# Designing a minibinder against a dioxygenase ferredoxin subunit

A binder for this site had to satisfy greasy and charged surfaces at once. The target, the 3-phenylpropionate/cinnamic acid dioxygenase ferredoxin subunit from Alphaproteobacteria, presented Ile59 and Tyr67 on its strands, the oppositely charged Arg77 and Glu84 nearby, and loops carrying His81, Cys94, Asp95 and Arg98. All structures and binding outcomes here were computed, and none was measured in an experiment.

Target sequence: MADHIICRTDEIAEGAARRVEIGGRVIAIFNLGHRFAAITNRCPHEGAELCHGKVAAFISADGPGDYRTEDEKIMVRCPWHGWEFDLANGRSYCDPNRMRVKTFDVEVKPGETLAEGPYQAEIFEVRTEDDYVVLSI

Starting binder sequence: MKQVEIVIRYLYFLKNKKESLIHDNYITGKGGLSPEEVEEEEKFLVEEMKAAIKYLKELKPEFEKEEEEAKKFENMPEYEELYKALNKILQ

Folding the sequences together gives this model.
């Protein structure tokens, strides 16, 4: 497992995603506001890029006309056929064992920590006043 | 607009759930439901689709207060794919 400094946290708007390619893997990294999530960037249904998907809270229905969102479960919706995957665990709601994506550890680290320690990044890109998205593969 | 989007997403859930039900019980056989249980679940999903479509149609008049906005909604690719899929299921 190796840590990769991806970008500053402010380079990914809340609700948006960034596509990264590391070691032959293509990964979608999502800014969920208070945290980030990372998943394989390929919908298992027909191969759409999930970084183009929309992020939204899970939907529940109690009957006709009673449709609402559940804020604690955040999904990405595939742009082609609407398969949705839980960004915490990569599992779809509709078929969680068959239709799922791999998740990756992602965290925010202060630039001060990255510039001073063994994580020292490429010289010209890390600023001590910024926070950075760090992906562990 | 938010309520319309919620109902569209729910219709996608129902469509994808029906696809999974068929795959797991008719193609691989690993779903664990009897033929009667599969038929009952399919009927439930279709009735939920019909109810959600009826509700969506009732929302359209409010949406069409702004004609230009309504045209954008009707021409969005993600909704076009949904309508094609639902027409096959419901006909």
């Amino acid at each position: 497992m190796a840590d990769h400094i991806i970008c500053r946290t402010d380079e990914i708007a809340e609700g948006a995603a960034r596509r990264v390619e590391i070691g032959g893997r293509v990964i979608a990294i999502f800014n969920l506001g208070h945290r980030f999530a990372a998943i394989t960037n390929r919908c298992p249904h027909e191969g759409a890029e999930l970084c183009h998907g929309k992020v939204a809270a899970f939907i529940s229905a109690d009957g006709p006309g009673d449709y609402r969102t559940e804020d604690e479960k955040i999904m990405v919706r595939c742009p082609w056929h609407g398969w949705e995957f839980d960004l915490a665990n990569g599992r779809s709601y509709c078929d969680p064992n068959r239709m799922r994506v791999k998740t990756f550890d992602v965290e925010v680290k202060p630039g001060e920590t990255l510039a001073e320690g063994p994580y020292q990044a490429e010289i010209f890109e890390v600023r001590t006043e910024d926070d950075y998205v760090v992906l562990s593969i | 607009m938010k309520q319309v989007e919620i109902v569209i997403r729910y219709l996608y859930f129902l469509k994808n759930k029906k696809e999974s039900l068929i795959h797991d019980n008719y193609i691989t056989g690993k779903g664990g439901l009897s033929p009667e249980e599969v038929e009952e679940e399919e009927k439930f999903l279709v009735e939920e689709m019909k109810a959600a479509i009826k509700y969506l149609k009732e929302l359209k008049p409010e949406f069409e207060k702004e004609e230009e906005e309504a045209k954008k909604f009707e021409n969005m690719p993600e909704y076009e794919e949904l309508y094609k899929a639902l027409n096959k299921i419901l006909q």

The 91-residue minibinder initially laid its first helix across the site, with Ala51 and Tyr55 of its second helix meeting the target around Pro64 to Tyr67. Every substitution was in the binder. Each design was made from, and compared with, the best so far, called the current lead.

Design 1. R9Y+Y55H ranked far lower than the starting binder. Binder Arg9 had hydrogen-bonded to the backbone of target Ala57 and formed a salt bridge with target Glu84, while binder Tyr55 had rested against target Gly65 and Tyr67. With both replaced, the prediction could not place the binder reliably, and the loss could not be assigned to either substitution.

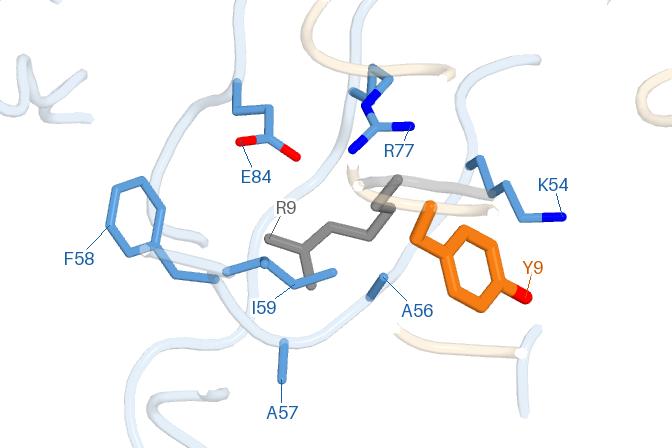
R9Y is shown with target Ala57, Ile59, Arg77 and Glu84, with the old side chain gray, the new one orange and target residues blue, as in all close-ups. Only one of the repeated predictions is pictured each time, with dashes for its possible hydrogen bonds; some don't hold up in repeat predictions, and the text doesn't count them.

Design 2. With R9Q, predicted affinity increased. Binder Arg9 had paired with target Glu84 at the price of holding a positive charge near target Arg77. Glutamine's neutral amide both donates and accepts hydrogen bonds, and Gln9 bonded to both residues while keeping the contacts with target Ala57 and Ile59. Relief of repulsion was the likely benefit, although binder Glu5 also gained a salt bridge with target Lys54. This became the current lead.

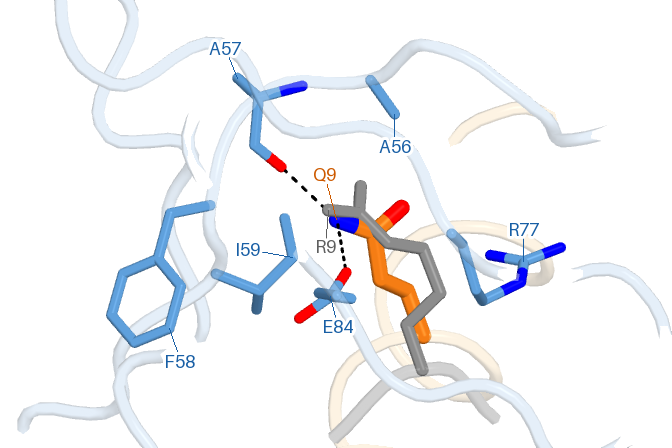
R9Q is shown with target Ala57, Ile59, Arg77 and Glu84.

Design 3. D24N came out ahead in the prediction. Binder Asp24, on the first helix, had sat close to target Asp95, putting like charges together. Asparagine has nearly the same shape without the charge, and it hydrogen-bonded to that aspartate. An amide again seemed to have turned a repulsion into an attraction, and D24N joined R9Q in the current lead.

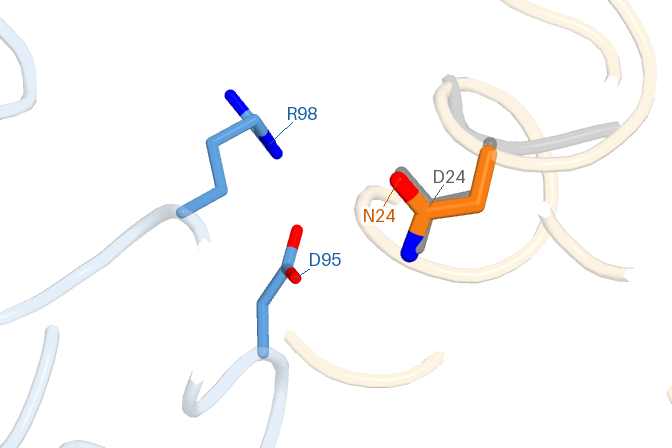
D24N is shown with target Asp95 and Arg98.

Design 4. N16M was expected to be a much weaker binder. Midway along the first helix, binder Asn16 had hydrogen-bonded to target Trp83 and to the backbone of target His81 and Gly82. Methionine's longer, nonpolar side chain cannot supply such bonds, and no dependable binding arrangement emerged. This suggested that Asn16 was a polar anchor.

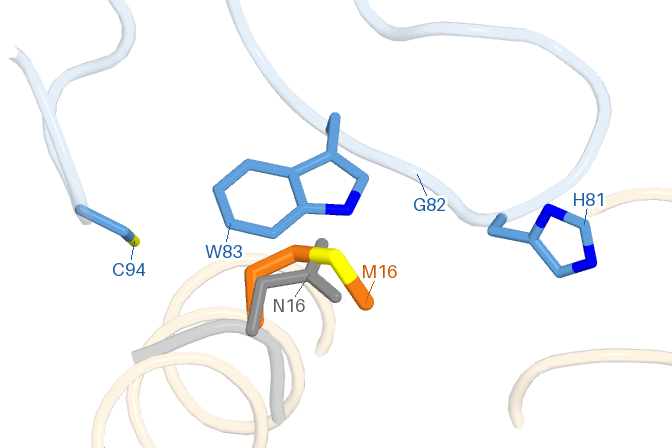
N16M is shown with target His81, Gly82, Trp83 and Cys94.

Design 5. P35K left predicted affinity about unchanged. Neither proline nor lysine at this second-helix position made lasting contact with the target. Binder Met1 picked up a contact with target Ile59 without evident benefit, and the current lead stood.

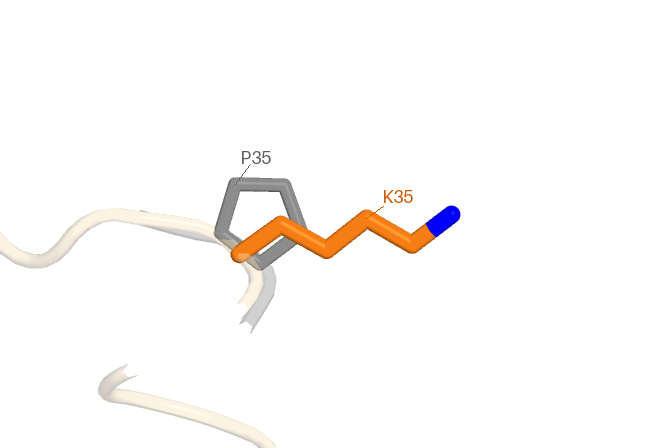
P35K is shown with no target residue close enough to be drawn.

Design 6. E19Q ranked lower. Binder Glu19, on the first helix, had lain against target Trp83, whereas Gln19 only grazed Trp83 and His45. The looser fit or the missing charge may have been responsible. Unlike at position 24, no like-charge neighbor had been evident for an amide to relieve.

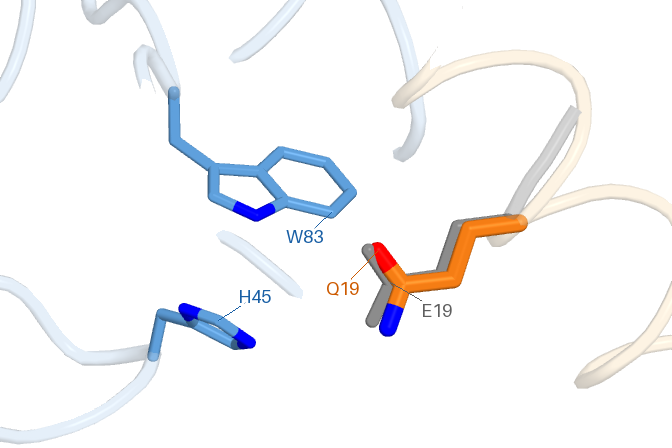
E19Q is shown with target His45 and Trp83.

Design 7. V4I+P35K came out level with the current lead and was not kept. Binder position 4, early in the first helix, stayed clear of the target as either valine or isoleucine, and position 35 again made no steady contact. The extra hydrophobic bulk apparently had no target surface to cover.

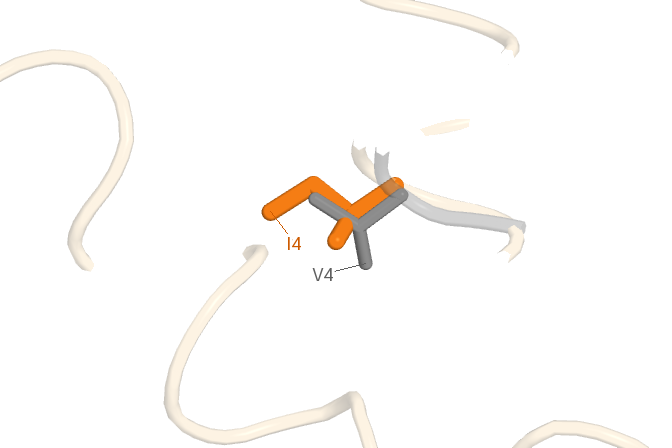
V4I is shown with no target residue near enough to appear.

Design 8. For F13M, predicted affinity decreased. Binder Phe13, on the first helix, had packed against target Phe58 and Cys94. Met13 kept Cys94 and reached target Tyr93 but lost Phe58, and binder Glu19 slipped off target Trp83. A broad, rigid ring probably filled this space better than a flexible chain.

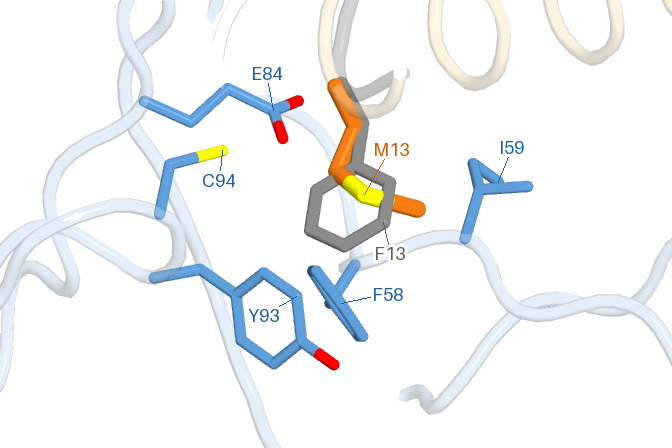
F13M is shown with target Phe58, Tyr93 and Cys94.

Design 9. I6L fell far behind in the prediction. Binder Ile6 had sat against target Ile59 and Thr69, while Leu6 touched Ile59 and Tyr67 instead. Further along the first helix, binder Gln9 lost its hydrogen bond to target Arg77, and binder Tyr12 lost its packing there. Leucine is isoleucine's isomer, so the position of the branch seemed to matter, perhaps by setting how the helix lay.

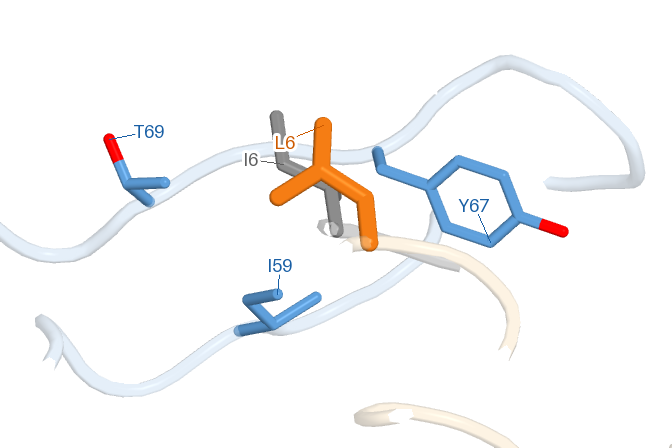
I6L is shown with target Ile59, Tyr67 and Thr69.

Design 10. Q9R+Y12I ranked lower. Binder Arg9 regained its salt bridge with target Glu84, along with its awkward closeness to target Arg77. Binder Tyr12 had covered target Arg77, His81 and Gly82, but the smaller Ile12 touched only Gly82. Binder Lys15 and Asn16 also lost hydrogen bonds to the backbone of target His81 and Gly82, respectively. This design alone could not apportion the loss.

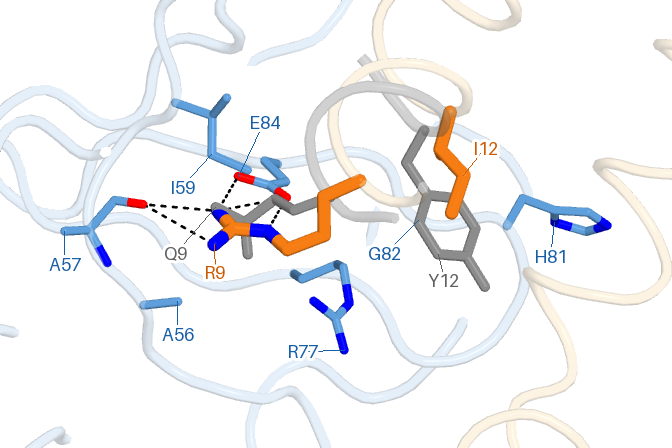
Q9R and Y12I are shown with target Arg77, His81, Gly82 and Glu84.

Design 11. V4I+Q9R was expected to be a weaker binder. Binder Ile4 remained away from the target, Arg9 again sat near target Arg77, and the salt bridge from binder Glu5 to target Lys54 disappeared. Since V4I had appeared harmless in design 7, arginine was the likelier cause.

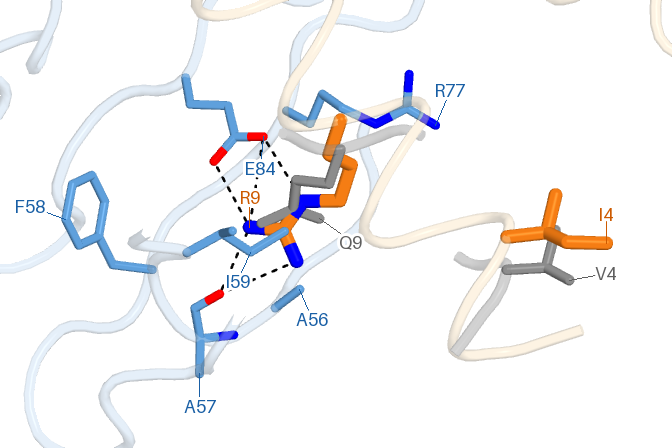
Q9R and V4I are shown with target Ala57, Ile59, Arg77 and Glu84.

Design 12. Predicted affinity dropped with E19Q+A52I. This time binder Gln19 stayed against target Trp83 and hydrogen-bonded to target Arg98. On the second helix, binder Ala52 had only brushed target Tyr67, whereas Ile52 met target Pro64. Against these gains, first-helix contacts with target Thr69, Arg77 and Cys94 were lost. E19Q had already ranked lower alone, so the effect of A52I remained uncertain.

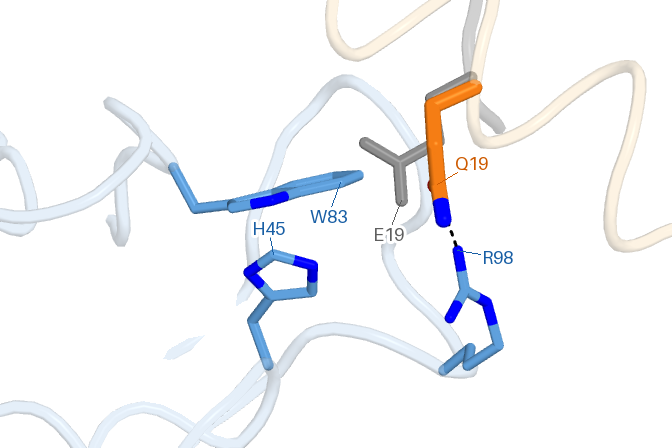
E19Q is shown with target His45, Trp83 and Arg98.

Design 13. E5V+Q9M ranked far lower. Binder Val5 could not replace the salt bridge from Glu5 to target Lys54. Binder Met9 lay against target Ala56 and Ile59 but gave up the hydrogen bonds to target Ala57, Arg77 and Glu84. Nonpolar side chains plausibly left these polar groups unsatisfied, though neither substitution was isolated.

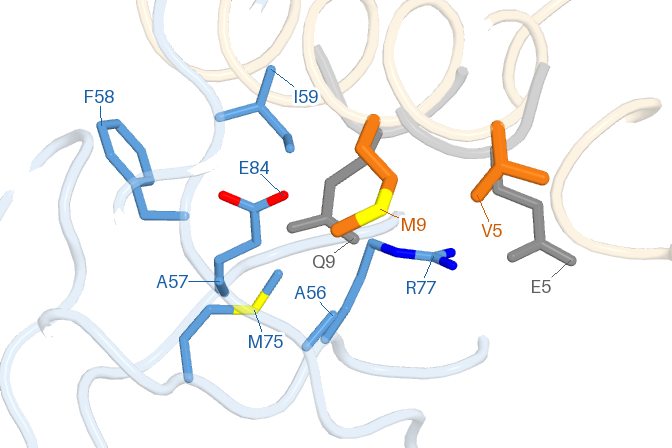
Q9M and E5V are shown with target Ala56, Ile59, Arg77 and Glu84.

Design 14. Y12I+K18R came out ahead in the prediction. Binder Ile12 kept only the contact with target Gly82, and position 18, also on the first helix, had no lasting target contact as lysine or arginine. However, binder Glu78, on the fourth helix, now packed against target Pro79 and His81 and formed a backbone hydrogen bond with Pro79. Removing the tyrosine ring may have made room for this, though the credit belonged to the pair. Binder Asn16 lost its hydrogen bond to target Trp83, and binder Gln9 its packing against target Glu84. Both substitutions entered the current lead.

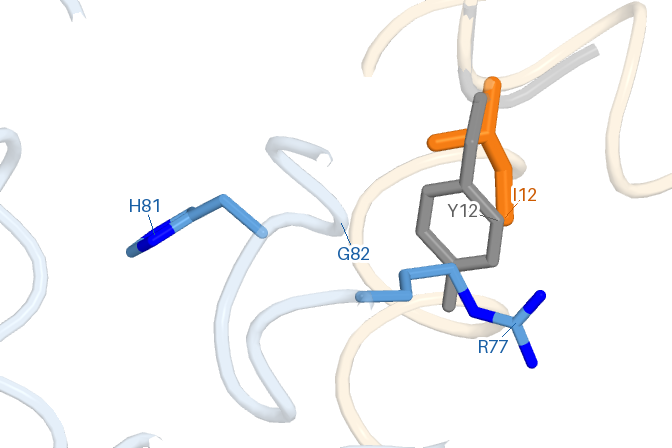
Y12I is shown with target Arg77, His81 and Gly82.

Design 15. Q9R, now on its own, decreased predicted affinity. Binder Arg9 exchanged glutamine's hydrogen bonds to target Arg77 and Glu84 for a salt bridge with Glu84 and a like-charge approach to Arg77. Some hydrogen bonds appeared further along the helix, but binder Phe13 left target Phe58 and binder Glu19 left target Trp83. The result supported the inference that this salt bridge was not worth the accompanying repulsion.

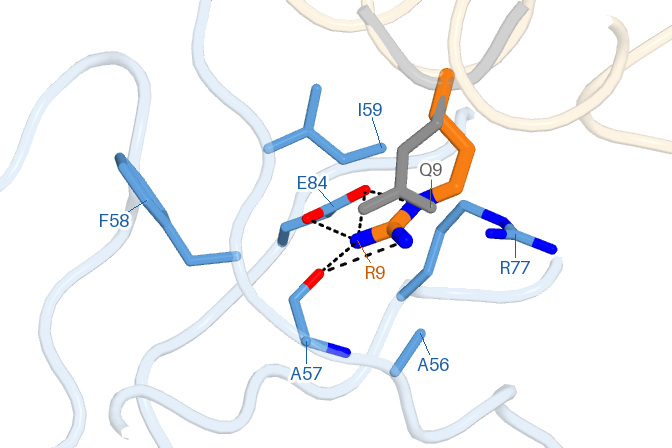
Q9R is shown with target Ala57, Ile59, Arg77 and Glu84.

Design 16. E5Q ranked lower. In the current lead, binder Glu5 no longer held a steady contact with the target, and Gln5 made none either. Binder Lys17 and Ser20 even gained hydrogen bonds, so the contacts did not explain the result. A loss of longer-range attraction to target Lys54 was one possibility.

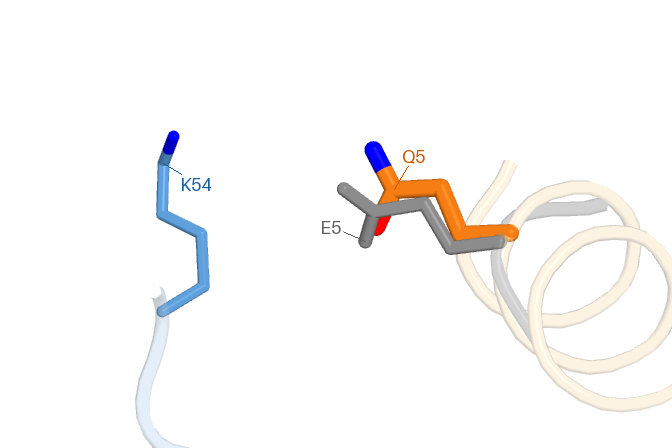
E5Q is shown with target Lys54.

Design 17. Y10H+K65E made no appreciable difference to predicted affinity and was not kept. Binder Tyr10 had lain across target Ile59, Ser60, Ala61 and Tyr67, and His10 retained all but Ser60. Binder position 65, on the second helix, stayed off the interface with either charge. The smaller ring appeared adequate, at least in this pairing.

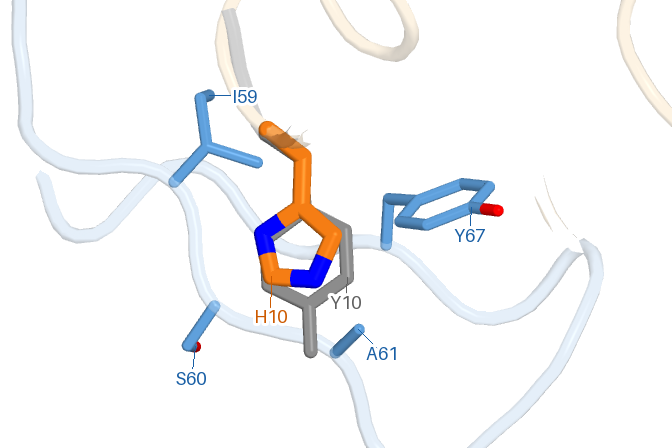
Y10H is shown with target Ile59, Ser60, Ala61 and Tyr67.

The best overall was design 14, carrying R9Q+Y12I+K18R+D24N. It ranked far higher than the starting binder, and its interface was predicted with confidence.

Final binder sequence: MKQVEIVIQYLIFLKNKRESLIHNNYITGKGGLSPEEVEEEEKFLVEEMKAAIKYLKELKPEFEKEEEEAKKFENMPEYEELYKALNKILQ

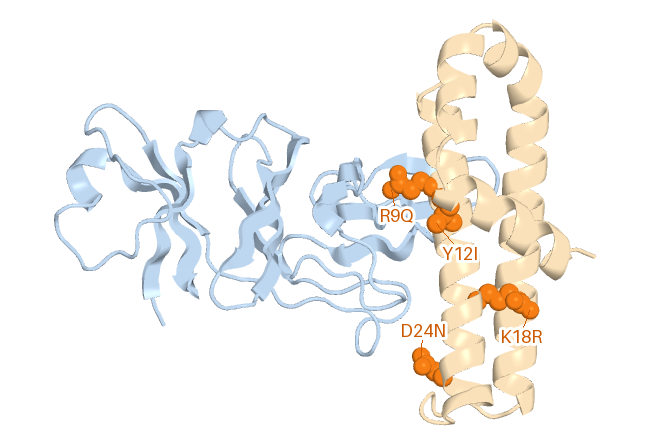
The whole final complex is shown with the target pale blue, the binder pale orange and the side chains that differ from the start as orange spheres.

The predictions favored a binder whose first helix carried most of the interface. For packing, they preferred branched Ile6 against target Ile59 and Thr69, and aromatic Phe13 between target Phe58 and Cys94. A ring at binder position 10, together with binder Val7, Ala52 and Tyr55, covered target Tyr67. Ile12, tested successfully only alongside Arg18, accompanied extra contact between the binder's fourth helix and target Pro79 and His81.

At the polar positions, the predictions favored neutral amides: binder Gln9 bridging target Arg77 and Glu84, Asn16 bonding to the backbone of target His81 and Gly82, and Asn24 facing target Asp95. Binder positions 5 and 19, by contrast, did better as glutamate than as glutamine. The choices to avoid, as modelled, were like charges beside target Arg77 or Asp95, methionine in place of the ring at 13 or the amide at 16, and leucine at 6. Substitutions at binder positions 4, 35 and 65, away from the interface, brought no evident predicted gain.